# An antibody Fv against a HigA2-like helix-turn-helix protein

A lysine on one of the target's helices sat at the heart of this site, met by the CDR3 loops of both antibody chains. The target was a HigA2-like helix-turn-helix domain-containing protein from an unclassified Mesorhizobium. Every structure, and every gain, loss or preservation of binding, was computed rather than measured.

Target sequence: MAATHPRRMNREGNSDTINLRSSSKAARDELRSALTATVARRELSQTDAAKLCRTDQPTMSKVMAGRVDSISIDQLARWLTALGCTVEIHLYGPVVDQDGALRVVIHE

Starting Fv: VH: EVQLVQSGAEVKKPGESLKISCKGSGYNFTTHIVGWVRQMPGKGLEWMGDIYALIDSATYSEKFKVQVTISADKSISTAYLQWSSLKASDTAMYYCARLTFGFSPSGGAYLDYWGQGTLVTVSS VL: DIVMTQTPLSLSVTPGQPASISCRSSQSLLDYDGNTLLHWYLQKPGQSPQLLIYKVSNRASGVPDRFSGSGSGTDFTLKISRVEAEDVGVYYCSQDFSIHTTFGQGTKVEIK

Modelled complex:
Amino acid sequence: MAATHPRRMNREGNSDTINLRSSSKAARDELRSALTATVARRELSQTDAAKLCRTDQPTMSKVMAGRVDSISIDQLARWLTALGCTVEIHLYGPVVDQDGALRVVIHE
Amino acid sequence: EVQLVQSGAEVKKPGESLKISCKGSGYNFTTHIVGWVRQMPGKGLEWMGDIYALIDSATYSEKFKVQVTISADKSISTAYLQWSSLKASDTAMYYCARLTFGFSPSGGAYLDYWGQGTLVTVSS
Amino acid sequence: DIVMTQTPLSLSVTPGQPASISCRSSQSLLDYDGNTLLHWYLQKPGQSPQLLIYKVSNRASGVPDRFSGSGSGTDFTLKISRVEAEDVGVYYCSQDFSIHTTFGQGTKVEIK
């Protein structure tokens, strides 16, 4: 019986190069949540937010509701800056015996 | 006090370039959108496009998107409207106006302050 | 672009009498938050336009209560209950529902 090495089975196919969109989903969800909170904090309608983000209300509504899973971190960051947020990207060098991570930290 | 002050009247010939300005004061220029509106002699108002200086993003009416360039310099709180080659049909009054987004009781974009206008005359 | 259509294009009014201006949009101006992004501007002779009414029925600061706006969906009305000499000018409806602002053709109001 192949006593499985679950970790190695997780490497079958494309595990080390996992679809970056799926590995980034948590970060995108955090930025999406920040977008919704920013719109509410500024007391903007979705139409106002869309105008500032140079998009339309249906698109803004879908993204805020989580109905556009393909939205990139870049697009979310650009919308947050259009709403007046500062988005900083901090890169920490590799740490021996630790996996890399993609995290979002919100400072309000 | 919120003010939008435009550059002075221009008399030009067909084929010349032109850049007119709109300087905002009394508010945070970068947090608002500034629009450009054309009024041909004896005619109504036409929205040409606008600029959001914070992110350097312009939008254009389909009619005007290949005819003019809209830009801003946020360091001096100034929006610009620019032609590379003027035509006699560009003779008009040009207004800038601020698009605002109110806090309460509800949001909603509208043009709350207008510049004094810049008359552009293009003739042979 | 959203087309805004005003009627009438010209209006001659006896002082003290009411005036009514209609504006129709080519699509609904109601957003998902319940805002209707229809506005009215007045351009007096020789002046820049000024905000008169925003979001259908809200008077801008300093606008007399003889001005009122109403409507919903695609049909909107500006009313002046008693026209005064200083109300002369061109009235424009506009929308900011879309990323592209558009204006109606204008209604010229004159005193006869």

HC and LC mark the binder's heavy and light chains, and unprefixed residues belong to the target. Numbering is sequential along each chain. Each candidate was compared with the current lead, initially the starting Fv.

## CDR-H3 and the Glu43 loop

The first candidate, HC Phe103Met with LC Ser98Gly, was a poorer predicted binder. HC Phe103 had grazed Glu43, and the LC Ser98 backbone had hydrogen-bonded to Lys51. The new complex could not be modelled reliably, leaving the cause open.

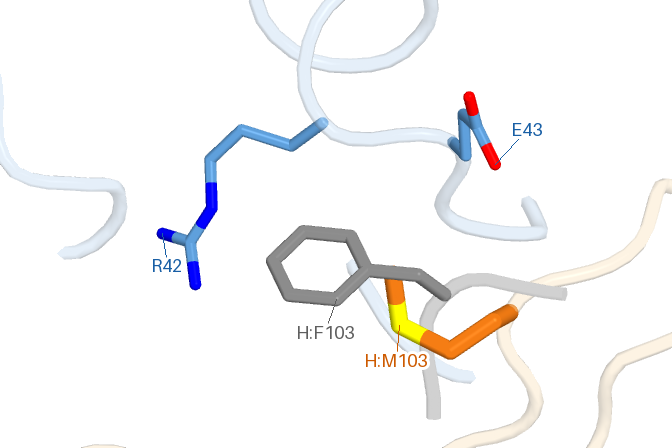
HC Phe103Met near Arg42 and Glu43, with the old side chain gray, the new one orange and target residues blue. Here and below, any dashes link polar atoms that lie close in one sampled model; the description keeps to bonds found in a majority of the models.

HC Phe101Ile with HC Phe103Arg was predicted to bind more tightly and became the current lead. The arginine packed against Glu43 and formed a salt bridge with it, while the isoleucine kept the ring's contacts with Asp48 and Leu52. Charge pairing was the likely gain, although neither mutation was tested alone.

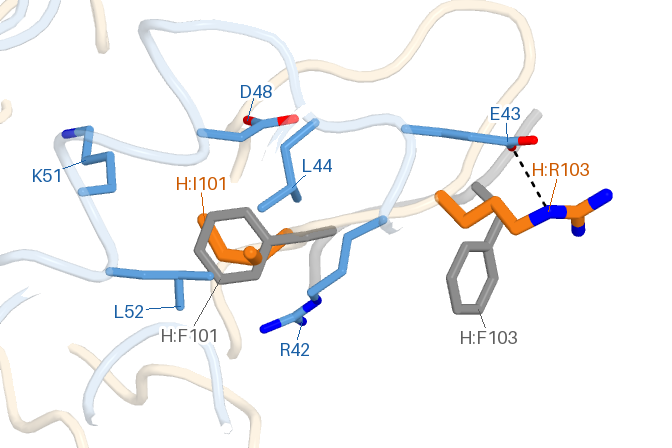
HC Phe101Ile and HC Phe103Arg with Glu43, Asp48, Lys51 and Leu52.

## Around Thr47 and Asp48

HC Ile51Tyr with LC Asp31Ala was computed to be unfavorable. Either residue at HC 51 only brushed Arg54. In CDR-L1, alanine still touched Gln57 but lost the aspartate's hydrogen bond and packing with Thr47, a plausible cost. The backbone hydrogen bond from HC Ala109 to Asp48 also disappeared.

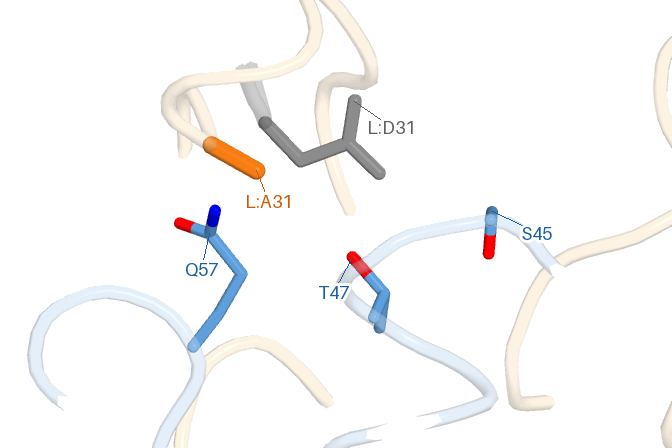
LC Asp31Ala beside Ser45, Thr47 and Gln57.

HC Gly108Tyr, LC Leu30Gln and LC Asp31Gln together were predicted to bind far more weakly. The glycine's backbone had bonded to Asp48 and the aspartate to Thr47, whereas the leucine had no lasting contact. Larger side chains may have disturbed those bonds, but no dependable structure emerged to confirm it.

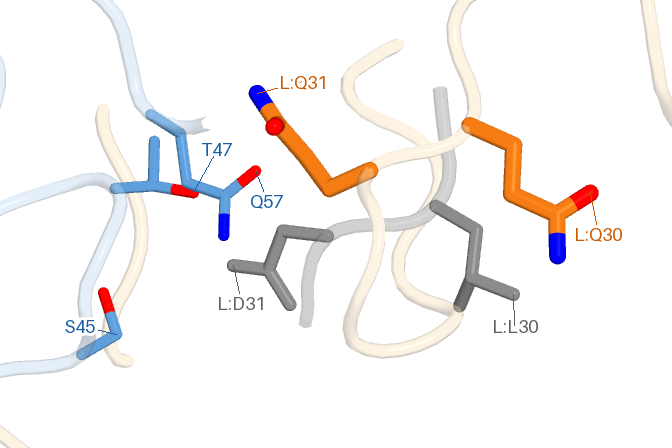
LC Asp31Gln and LC Leu30Gln near Ser45, Thr47 and Gln57.

HC Ala109Pro, alone in CDR-H3, gave a better predicted binder and was carried forward. Proline has no backbone NH, and the hydrogen bond to Asp48 was lost, as was that of neighboring HC Gly108. Yet where alanine had rested against Lys51, the ring lay across Thr47, Asp48 and Lys51. Broader packing, perhaps with a stiffer loop, apparently outweighed the losses.

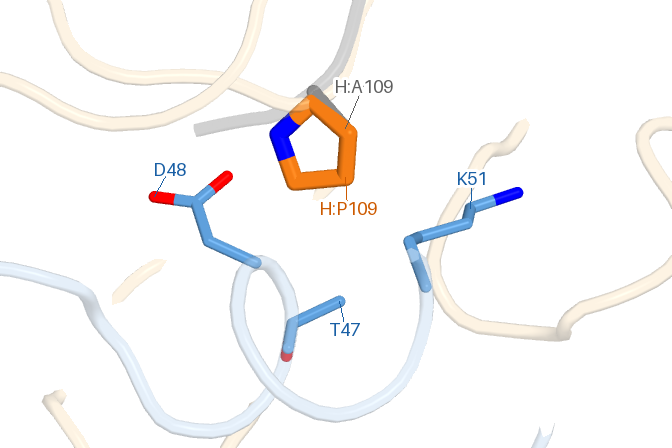
HC Ala109Pro with Thr47, Asp48 and Lys51.

## CDR-H2, Arg54 and the surrounding loops

Combining HC Asp50Ser, HC Gly108Asp and LC Phe97Asn was computed to be strongly unfavorable. This removed the salt-bridge partner of Arg54, put an acid near Asp48 and took away a ring that lay against Pro58. Any of these could have hurt, and the candidate's placement was uncertain.

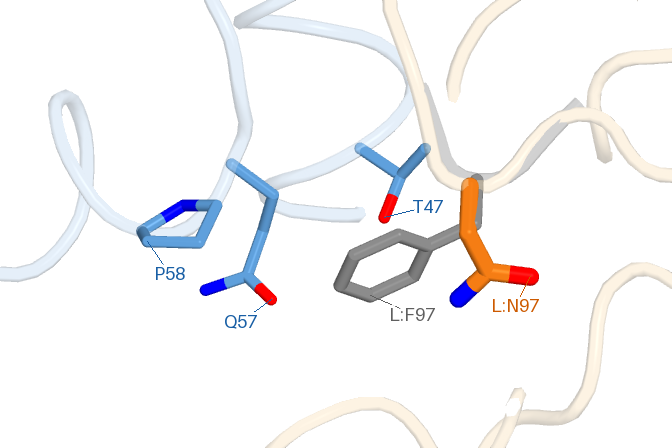
LC Phe97Asn, overlaid on the current lead's pose, with Thr47, Gln57 and Pro58.

HC Ile33Glu, HC Leu54Gly and LC Phe97Leu made a much poorer predicted binder, with no trustworthy model of the complex. The CDR-H1 isoleucine had packed against Lys51 and Leu52, the leucine had skimmed Ala82, and the phenylalanine had met Pro58. Replacing nonpolar packing with a charge may have contributed.

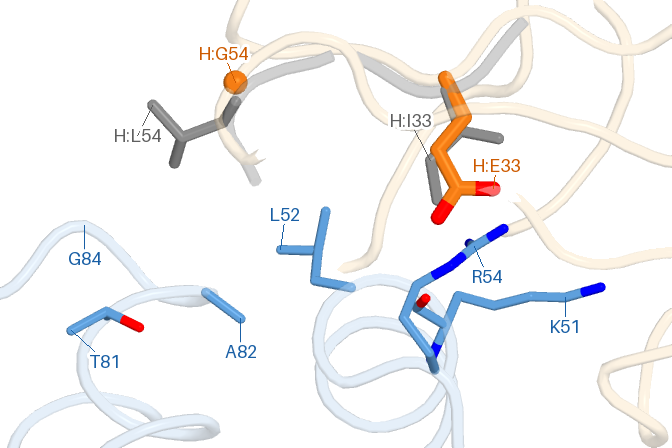
HC Ile33Glu and HC Leu54Gly, overlaid on the current lead's pose, near Lys51, Leu52 and Ala82.

The candidate bearing HC Leu54Lys, HC Ser57Glu and LC Asp31Tyr was predicted to bind much more weakly. It docked differently, pairing the lysine with Asp48 and the glutamate with Arg42, while LC 31 left Thr47 and Gln57 for Gln75. The new salt bridges evidently did not compensate for the original arrangement.

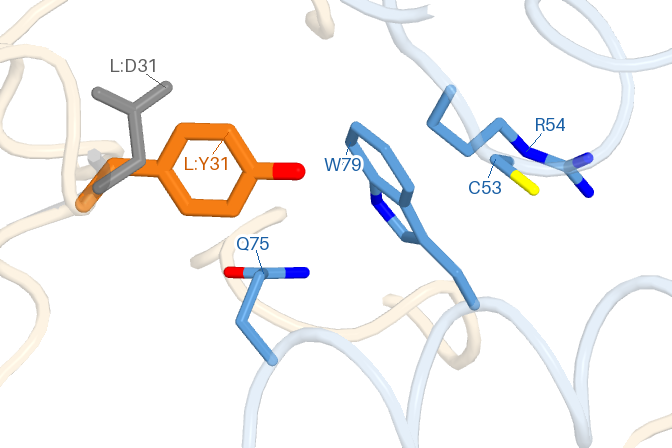
LC Asp31Tyr near Gln75 and Trp79, with the current lead overlaid on the new pose.

HC Leu54Thr, HC Thr59Ala and HC Thr100Arg were jointly computed to be favorable, and all entered the current lead. HC Thr54 made no persistent contact, HC Ala59 gave up a hydrogen bond to Arg54, and HC 100 remained at the fringe of Asp48. These local changes did not explain the gain. Elsewhere, backbone hydrogen bonds formed from HC Gly108 to Asp48 and from LC Ile99 to Lys51, suggesting an indirect effect on loop position.

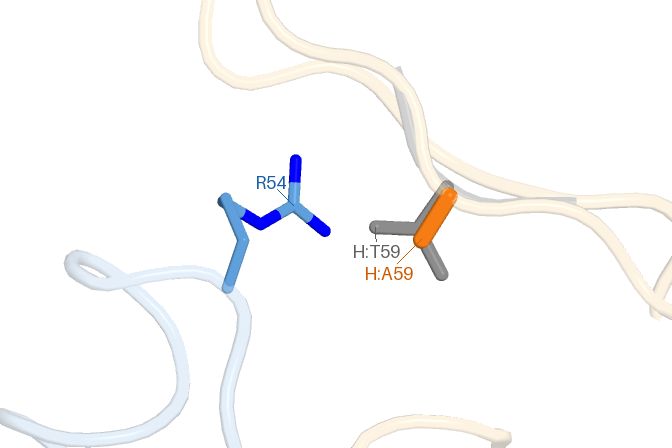
HC Thr59Ala beside Arg54.

HC Ala59Glu, LC Asp33His and LC Ser98Glu yielded a poorer predicted binder. HC Glu59 lay against Arg54, and the mutated LC positions kept their hydrogen bonds to Gln46 and Lys51. The cost may have arisen nearby, where LC Asp31 lost packing with Thr47 and LC Tyr32 its backbone bond to Gln57.

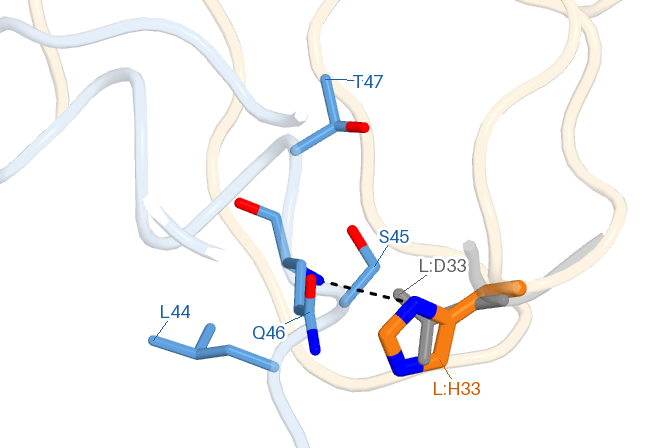
LC Asp33His with Ser45, Gln46 and Thr47.

HC Asp50Gly with HC Tyr52Arg was predicted to bind far more weakly. The salt bridge to Arg54 vanished. HC Arg52 kept the tyrosine's contact with Leu52 and its hydrogen bond to the Ala82 backbone, but lost packing against Arg54 and Ala82 and approached Arg42. Removing an acid and adding a base probably suited this positive patch badly.

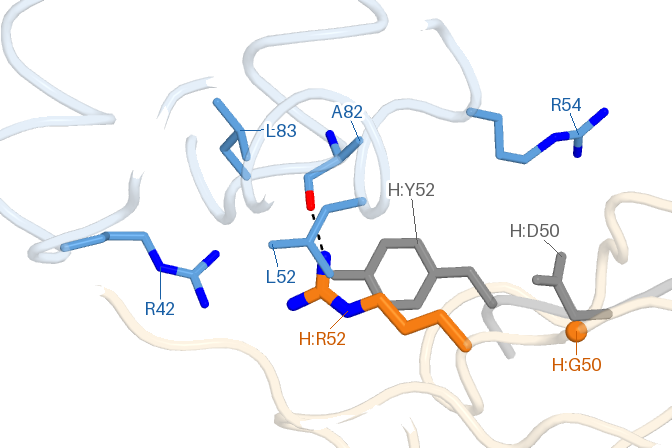
HC Tyr52Arg and HC Asp50Gly among Arg42, Leu52, Arg54 and Ala82.

## Where the chains meet, from Thr47 to Thr55

HC Pro109Trp with LC Asp33Tyr was computed to be highly unfavorable. The proline had fitted against the helix, and the aspartate had bonded to the Gln46 backbone. Crowding by large rings was a reasonable guess, though no reliable binding geometry was found.

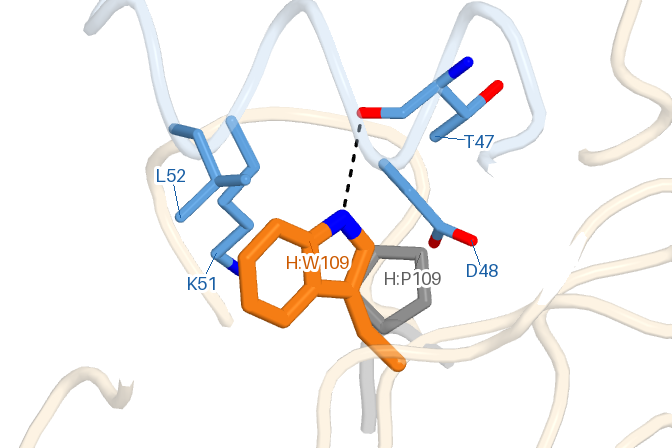
HC Pro109Trp near Thr47, Asp48, Lys51 and Leu52.

HC Ser57Tyr with LC Ile99Tyr was a poorer predicted binder. Both positions still packed against Arg54, but LC Tyr99 bonded to that residue's backbone and lost the isoleucine's backbone bond to Lys51. That exchange may have been costly.

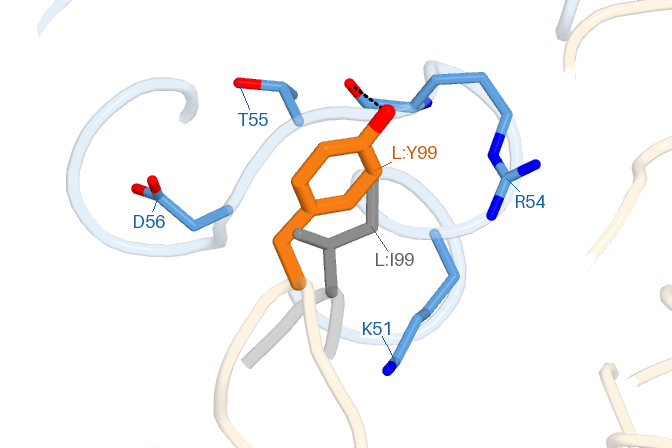
LC Ile99Tyr with Lys51, Arg54 and Thr55.

HC Arg100Phe with LC Leu37Ile left predicted binding about the same, and the current lead stayed. HC 100 hardly reached Asp48 with either side chain, while LC 37 loosened its contact with Thr47. A positive charge at HC 100 therefore seemed dispensable.

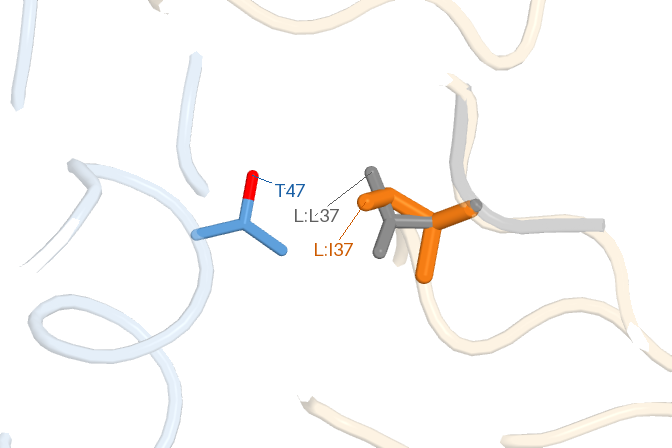
LC Leu37Ile beside Thr47.

Together, HC Pro109Val, LC Asp96Ile and LC Ile99Thr were predicted to bind much more weakly. Lys51 lost its salt bridge to LC 96 and its hydrogen bond to the LC 99 backbone. The valine no longer reached Thr47, and the threonine met Asp56 instead of Arg54 and Thr55. Depriving the lysine of polar partners probably mattered, despite new contacts elsewhere.

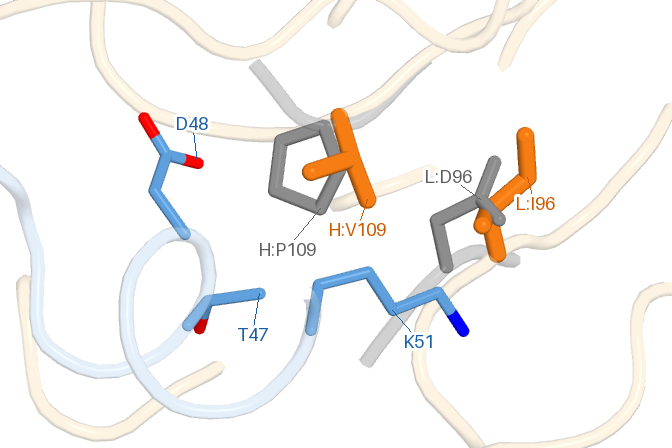
HC Pro109Val and LC Asp96Ile with Thr47, Asp48 and Lys51.

HC Ser57Arg was computed to be roughly neutral and was not kept. Like serine, arginine lay against Arg54, and its closeness to the similarly charged Arg78 brought no evident net penalty.

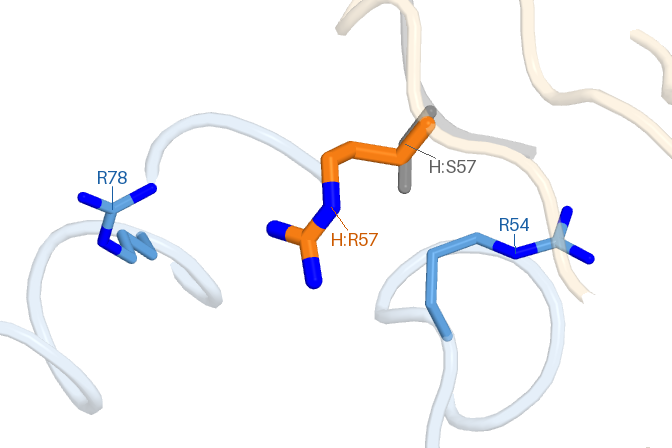
HC Ser57Arg near Arg54 and Arg78.

## The interface as a whole

The best design carried HC Leu54Thr, Thr59Ala, Thr100Arg, Phe101Ile, Phe103Arg and Ala109Pro, all in the heavy chain. It was a far better predicted binder than the start, and its interface was modelled with confidence.

Final Fv: VH: EVQLVQSGAEVKKPGESLKISCKGSGYNFTTHIVGWVRQMPGKGLEWMGDIYATIDSAAYSEKFKVQVTISADKSISTAYLQWSSLKASDTAMYYCARLRIGRSPSGGPYLDYWGQGTLVTVSS VL: DIVMTQTPLSLSVTPGQPASISCRSSQSLLDYDGNTLLHWYLQKPGQSPQLLIYKVSNRASGVPDRFSGSGSGTDFTLKISRVEAEDVGVYYCSQDFSIHTTFGQGTKVEIK

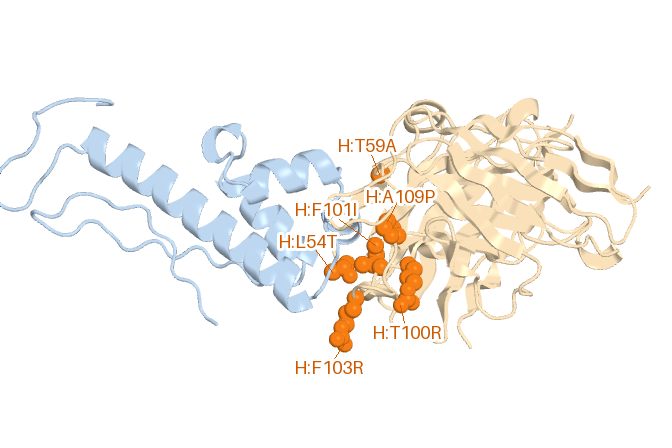
The final complex, with the target pale blue, the binder pale orange and side chains that differ from the start as orange spheres.

The predictions favored matched charges: an acid at LC 96 for Lys51, an acid at HC 50 for Arg54, and arginine at HC 103 for Glu43. Along the Lys51 helix they favored compact proline at HC 109, the only gain traced to a single mutation, alongside aliphatic residues at HC 33, HC 99 and HC 101. The preferred design also kept HC Tyr52 against Leu52 and Ala82, LC Asp31 bonded to Thr47, LC Phe97 on Pro58, and the CDR-L3 backbone bonded to Lys51.

The warnings came from combined mutations and were therefore less certain for any one position. The predictions disfavored removing the interface aspartates, placing bulky rings at HC 108 or HC 109, and introducing charge at HC 33 or HC 52.